User: The target is a DNA-binding HxlR family transcriptional regulator from Actinoplanes campanulatus.

Target sequence: MATDILRRVGEKWSVLLLAVLQHGPRSFNQLDRTVEGLSRRILTRTLRALEGDGLISRRPAGDRMEYALTDLGRSLLPLIVAIGEWAFEHAPQIEAARQRGGVR

Starting minibinder: DDDDDDDEEEEEIREFLLLLVMAVFANKMGGIVKALKKKGGKKDEILKFARKMKKKFMKAFKKRFDEADDETFDELESFFKNYIELILNQ

Reply: Every structure and effect on binding here comes from computation, not experiment.

User: Could glutamate in place of binder Ile13, phenylalanine in place of Leu20 and serine in place of Gly30 weaken the interaction? Ile13 has no lasting contact, Leu20 touches target Val15 and Gly84, and Gly30 grazes target His23.

Reply: Yes, predicted binding weakens greatly. Phe20 adds target Ile80 and Ile83, and Ser30 meets target Gln22 and His23, but binder Val21 loses target Phe88. The bulky ring may displace its helix.

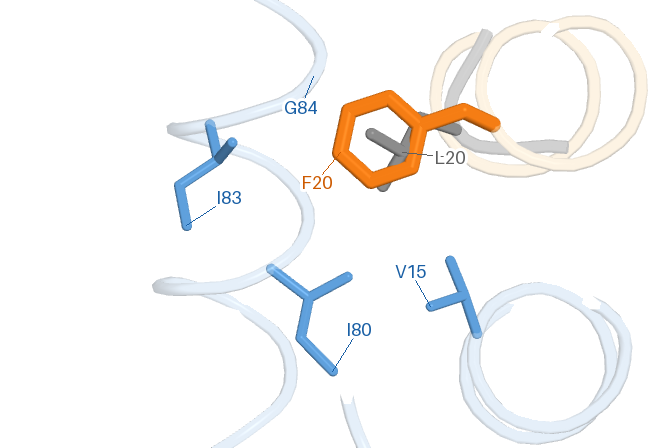
Phenylalanine (orange) in place of binder Leu20 (gray), with target Val15, Ile80, Ile83 and Gly84 (blue). Here and below, any dashes link polar atoms that lie close in one sampled model; the discussion ignores those that don't recur across predictions.

User: What is the impact of phenylalanine in place of Glu15, glutamine in place of Phe16 and aspartate in place of Ala26? On the target, the originals respectively contact Lys12 through a salt bridge, Gly10 and Val15, and Ala19 and Gln22.

Reply: Predicted binding strength decreases sharply, and the variant cannot be placed reliably. Removing a charge pair while making two nonpolar contacts polar may be responsible.

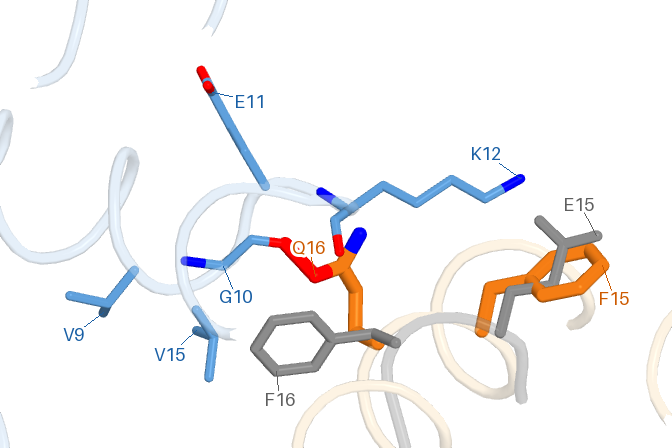
Glutamine in place of Phe16 and phenylalanine in place of Glu15, near target Gly10, Lys12 and Val15.

User: Gain, loss or no change from isoleucine in place of Leu19, glutamate in place of Lys34 and glutamine in place of Arg64? Leu19 touches target Lys12, Trp13 and Leu16, Lys34 skims target His23, and Arg64 holds target Phe88 and Pro92.

Reply: A predicted loss. Those contacts survive, but Ile19 gains target Val15 while binder Leu20 loses it. Branching near the backbone may fit poorly here.

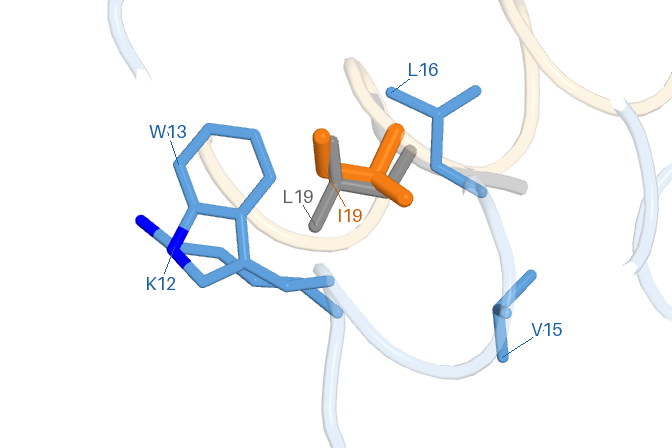
Isoleucine in place of Leu19, with target Lys12, Trp13, Val15 and Leu16.

User: Is alanine in place of Leu19, with serine in place of Gly30 and aspartate in place of Gln90, a gain or a loss? Leu19 and Gly30 sit as before, and Gln90 hydrogen-bonds to target Arg26.

Reply: A predicted gain, making this the running best. Ala19 keeps only target Lys12, Ser30 hydrogen-bonds to target His23, and Asp90 forms a salt bridge with target Arg26. Binder Val33 and Ile87 also reach His23. Alanine may let the helix settle, though no swap earns sole credit, and Ser30 also appears in the losing first variant.

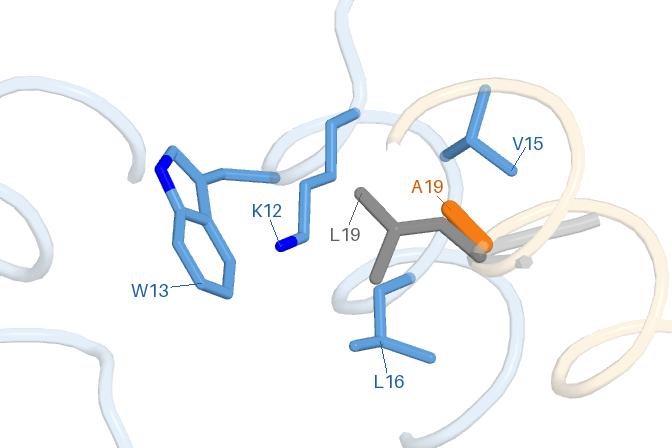
Alanine in place of Leu19, with target Lys12, Trp13, Val15 and Leu16.

User: Would glutamine in place of Ser30 and tryptophan in place of Phe61 disrupt binding? Ser30 bonds to target His23, and second-helix Phe61 rests against target Phe88.

Reply: Yes, modelled binding suffers badly. Gln30 bonds to the backbone of target Gln22 instead, and Trp61 hardly reaches Phe88. Both may be too large for their sites.

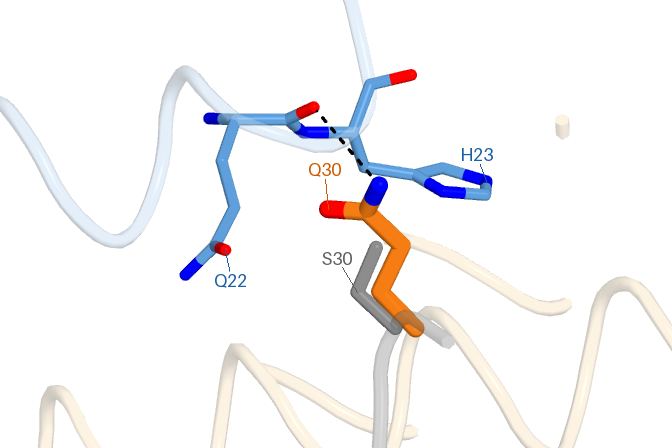
Glutamine in place of Ser30, with target Gln22 and His23.

User: Could tryptophan in place of Phe16 and isoleucine in place of both Ala23 and Ala26 weaken the interaction? Phe16 covers target Val9, Gly10 and Val15, while both alanines brush target Ala19 and Gln22.

Reply: Yes, weakening is predicted. The larger residues add contacts, but binder Asn27 loses its hydrogen bond to target Gln22, and binder Lys28 its salt bridge to target Glu85. Extra bulk may push the first helix outward.

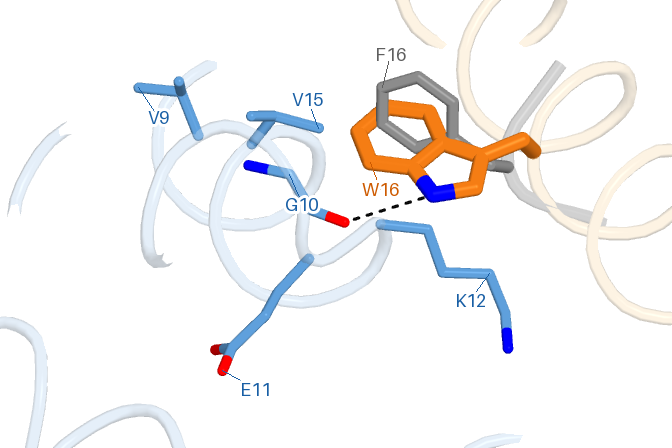
Tryptophan in place of Phe16, with target Gly10, Glu11, Lys12 and Val15.

User: Identify the impact of arginine in place of Glu9 and phenylalanine in place of Leu86. Glu9 has no stable partner, and third-helix Leu86 touches target Arg26, Gln30 and Thr34.

Reply: Computed binding strength falls steeply. Arg9 stays unengaged, Phe86 trades target Gln30 for Val20 and His23, and binder Val21 loses target Phe88. The ring may shift the binder's seating.

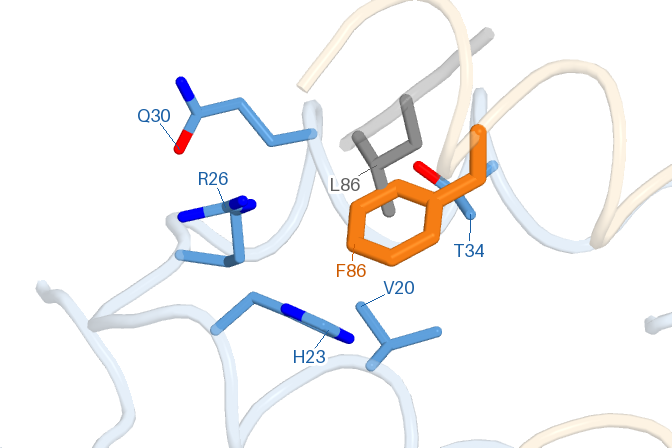
Phenylalanine in place of Leu86, with target Val20, His23, Arg26, Gln30 and Thr34.

User: Gain, loss or no change from leucine in place of both Lys34 and Ile87, with histidine in place of Phe65? The first two touch target His23, and Phe65, in a loop, meets target Phe88 and Ala91.

Reply: A predicted loss. His65 lets go of Phe88. Leu87 keeps His23, but Leu34 only grazes it and binder Ser30 loses its hydrogen bond. Both patches seem to loosen.

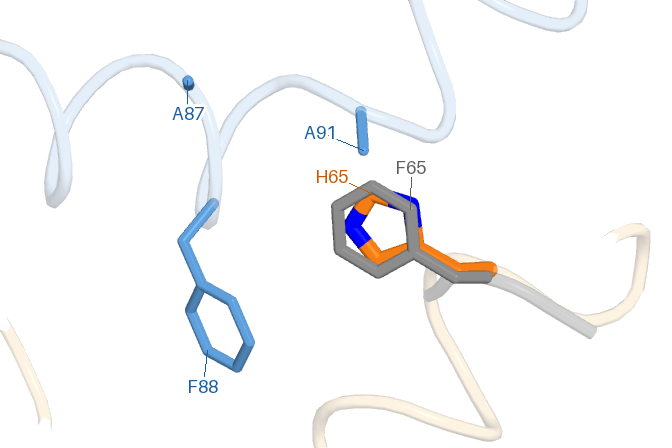
Histidine in place of Phe65, with target Ala87, Phe88 and Ala91.

User: How do you rate asparagine in place of Arg64, glycine in place of Glu75 and methionine in place of Ile87? Arg64 bonds to target Phe88's backbone, Glu75 pairs with target Lys12, and Ile87 touches target His23.

Reply: As a large predicted loss. Asn64 retains only target Pro92, Gly75 loses the salt bridge, and Met87 keeps His23. Asparagine may be too short, and glycine may destabilize the third helix.

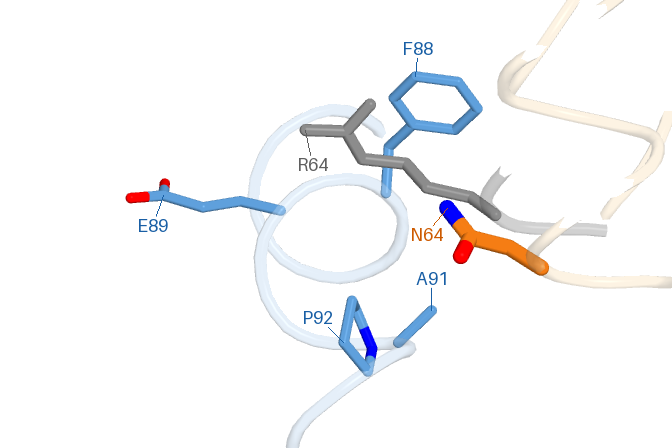
Asparagine in place of Arg64, with target Phe88 and Pro92.

User: Would glutamine in place of binder Ala19 and histidine in place of Met22 disrupt binding? The originals touch target Lys12 and Leu16, respectively.

Reply: Yes, severe disruption is predicted, although Gln19 bonds to the target backbone at Lys12, Trp13 and Leu16, and His22 keeps its contact. Binder Val33 and Leu86 lose target His23 and Thr34, respectively, suggesting that accommodating the swaps costs packing elsewhere.

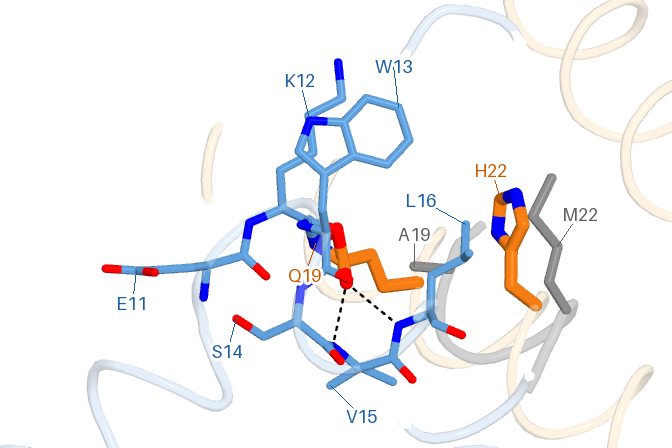
Glutamine in place of Ala19 and histidine in place of Met22, with target Lys12, Trp13 and Leu16.

User: Could leucine in place of Phe16 and serine in place of Glu75 weaken the interaction? Phe16 covers target Val9, Gly10 and Val15, and Glu75 pairs with target Lys12.

Reply: Unlikely; predicted binding strengthens, and this becomes the running best. Binder Leu16 keeps only Gly10, Ser75 has no lasting partner, and binder Ala19 gains target Val15. With contacts mostly lost, they don't explain the improvement.

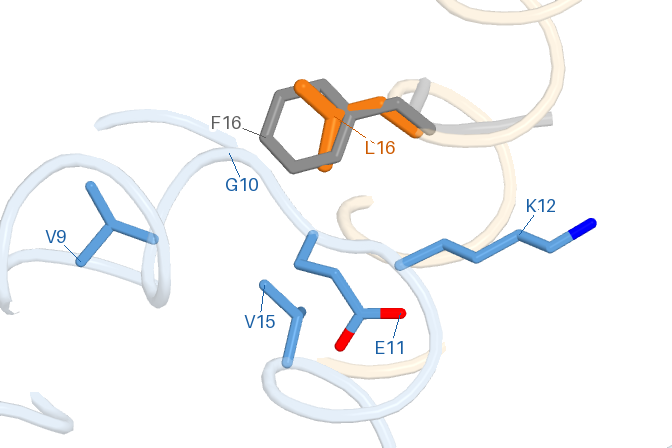
Leucine in place of Phe16, with target Val9, Gly10 and Val15.

User: What is the impact of arginine in place of Met22, tyrosine in place of Phe61 and tryptophan in place of Phe79? Met22 touches target Leu16, Phe61 meets target Phe88, and Phe79 spans target Leu16, Val20 and Thr34.

Reply: Expected binding strength drops greatly. Arg22 and Tyr61 keep their partners, while Trp79 leaves Leu16 and bonds to Thr34's backbone. Binder Asn82 loses target Arg33 and Thr34. Charge and bulk probably suit this nonpolar patch poorly.

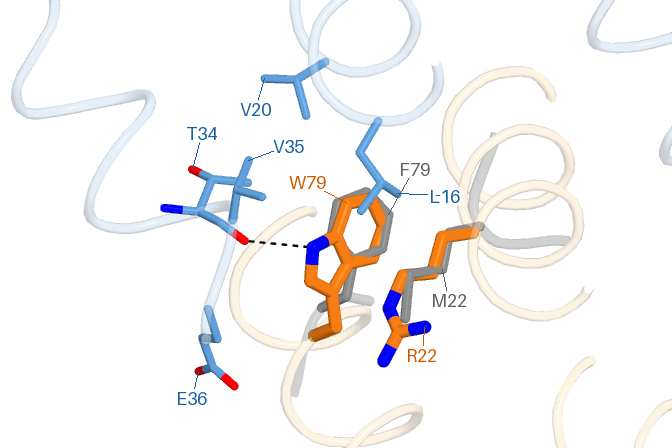
Tryptophan in place of Phe79 and arginine in place of Met22, with target Leu16, Val20 and Thr34.

User: Gain, loss or no change from methionine in place of Leu17, isoleucine in place of Val24 and leucine in place of Asp90? Leu17 brushes target Ala87, Val24 touches target Gly84 and Glu85, and Asp90 pairs with target Arg26.

Reply: A computed loss. Ile24 keeps its partners and Met17 reaches target Phe88, but binder Phe57 and Phe61 lose that ring, and Leu90 cannot form the salt bridge. Either loss could matter.

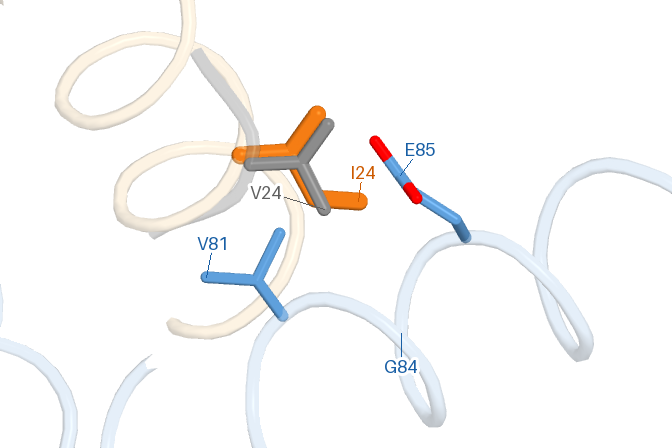
Isoleucine in place of Val24, with target Val81, Gly84 and Glu85.

User: Is phenylalanine in place of Leu20, with alanine in place of Val21, a gain or a loss? The originals touch target Val15 and Phe88, respectively.

Reply: A loss, by prediction. Both contacts persist and Phe20 adds target Ile80, Ile83 and Gly84, so the contacts give no clear reason. Both Phe20 variants lose, hinting at crowding.

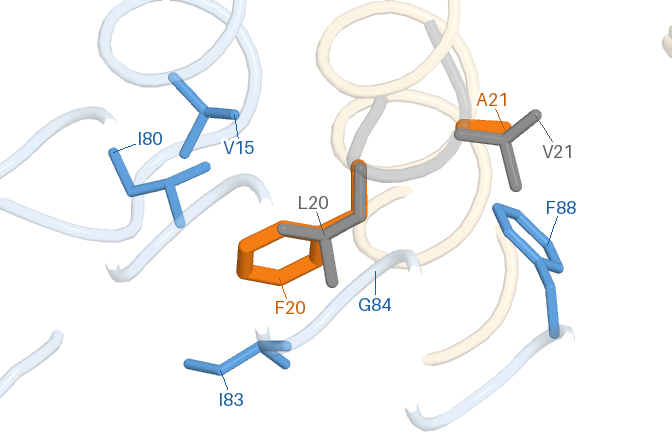
Phenylalanine in place of Leu20 and alanine in place of Val21, with target Val15, Ile80, Ile83 and Phe88.

User: Would asparagine in place of Val33 and glutamine in place of Glu67 disrupt binding? Val33 touches target His23, and Glu67 lies near the like-charged target Glu95.

Reply: Yes, modelled binding weakens. The repulsion disappears, but Asn33 scarcely meets His23, and binder Ser30 and Lys34 lose it. That probably outweighs the relief.

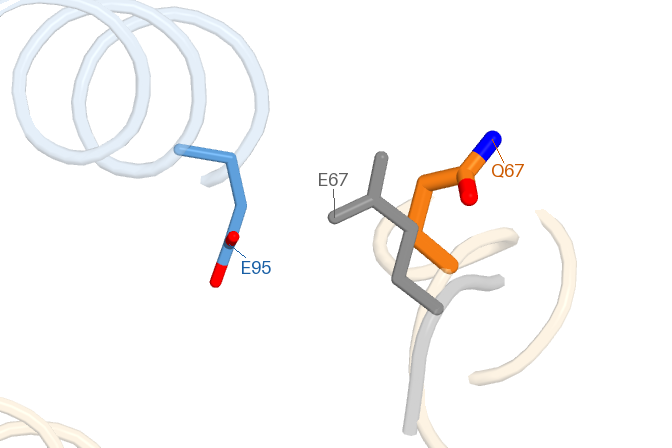
Glutamine in place of Glu67, with target Glu95.

User: Could lysine in place of both Ile32 and Arg64, with leucine in place of Ile87, weaken the interaction? Ile32 has no regular contact, Arg64 bonds to target Phe88's backbone, and Ile87 touches target His23.

Reply: Yes, weaker binding is expected. Lys32 stays unengaged, and Lys64 bonds to target Glu89's backbone instead, losing target Pro92. Leu87 keeps His23, but binder Ser30 loses its bond there, as in the other Leu87 variant. Similar side chains may still upset the geometry.

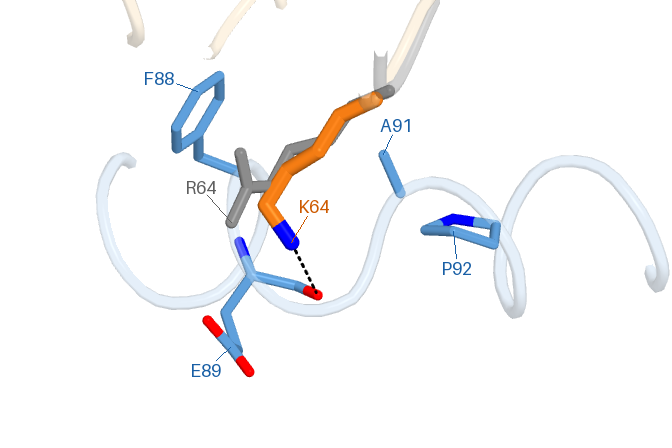
Lysine in place of Arg64, with target Phe88, Glu89 and Pro92.

User: Which design is best overall?

Reply: The one carrying Leu16, Ala19, Ser30, Ser75 and Asp90. It is predicted to bind far better than the start, with a confidently modelled interface.

Final sequence: DDDDDDDEEEEEIRELLLALVMAVFANKMSGIVKALKKKGGKKDEILKFARKMKKKFMKAFKKRFDEADDETFDSLESFFKNYIELILND

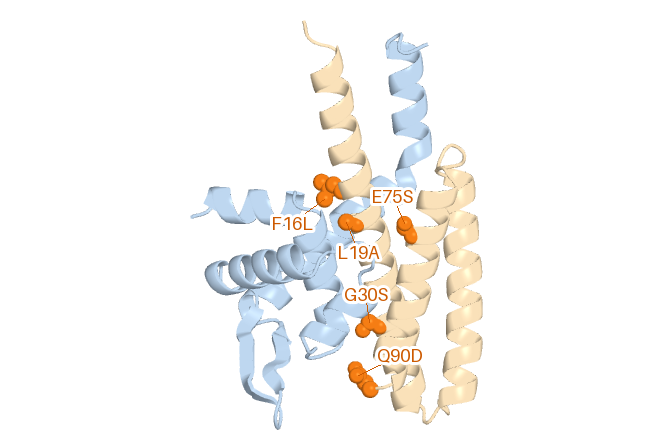
The final complex, with the target pale blue, the binder pale orange and changed side chains as orange spheres.

User: What does this target want from a binder?

Reply: The swaps come in groups, so individual preferences are inferences. The predictions favor surrounding target Phe88 with nonpolar binder residues Val21, Phe57, Phe61 and Phe65, with Arg64 bonding to its backbone. Target His23 suits a small hydrogen-bonding serine at binder position 30, supported by Val33, Lys34 and Ile87. The target's Leu16, Val20 and Thr34 patch suits nonpolar Met22, Phe79 and Leu86. Binder Glu15, Lys28 and Asp90 supply opposite charges for target Lys12, Glu85 and Arg26.

On the binder's first helix, the predictions favor modest side chains, with leucine at 16 and 20 and alanine at 19, 23 and 26. They argue against larger residues at 61, 79 and 86, charge at 22, and new contacts that come at the expense of target His23 or Phe88.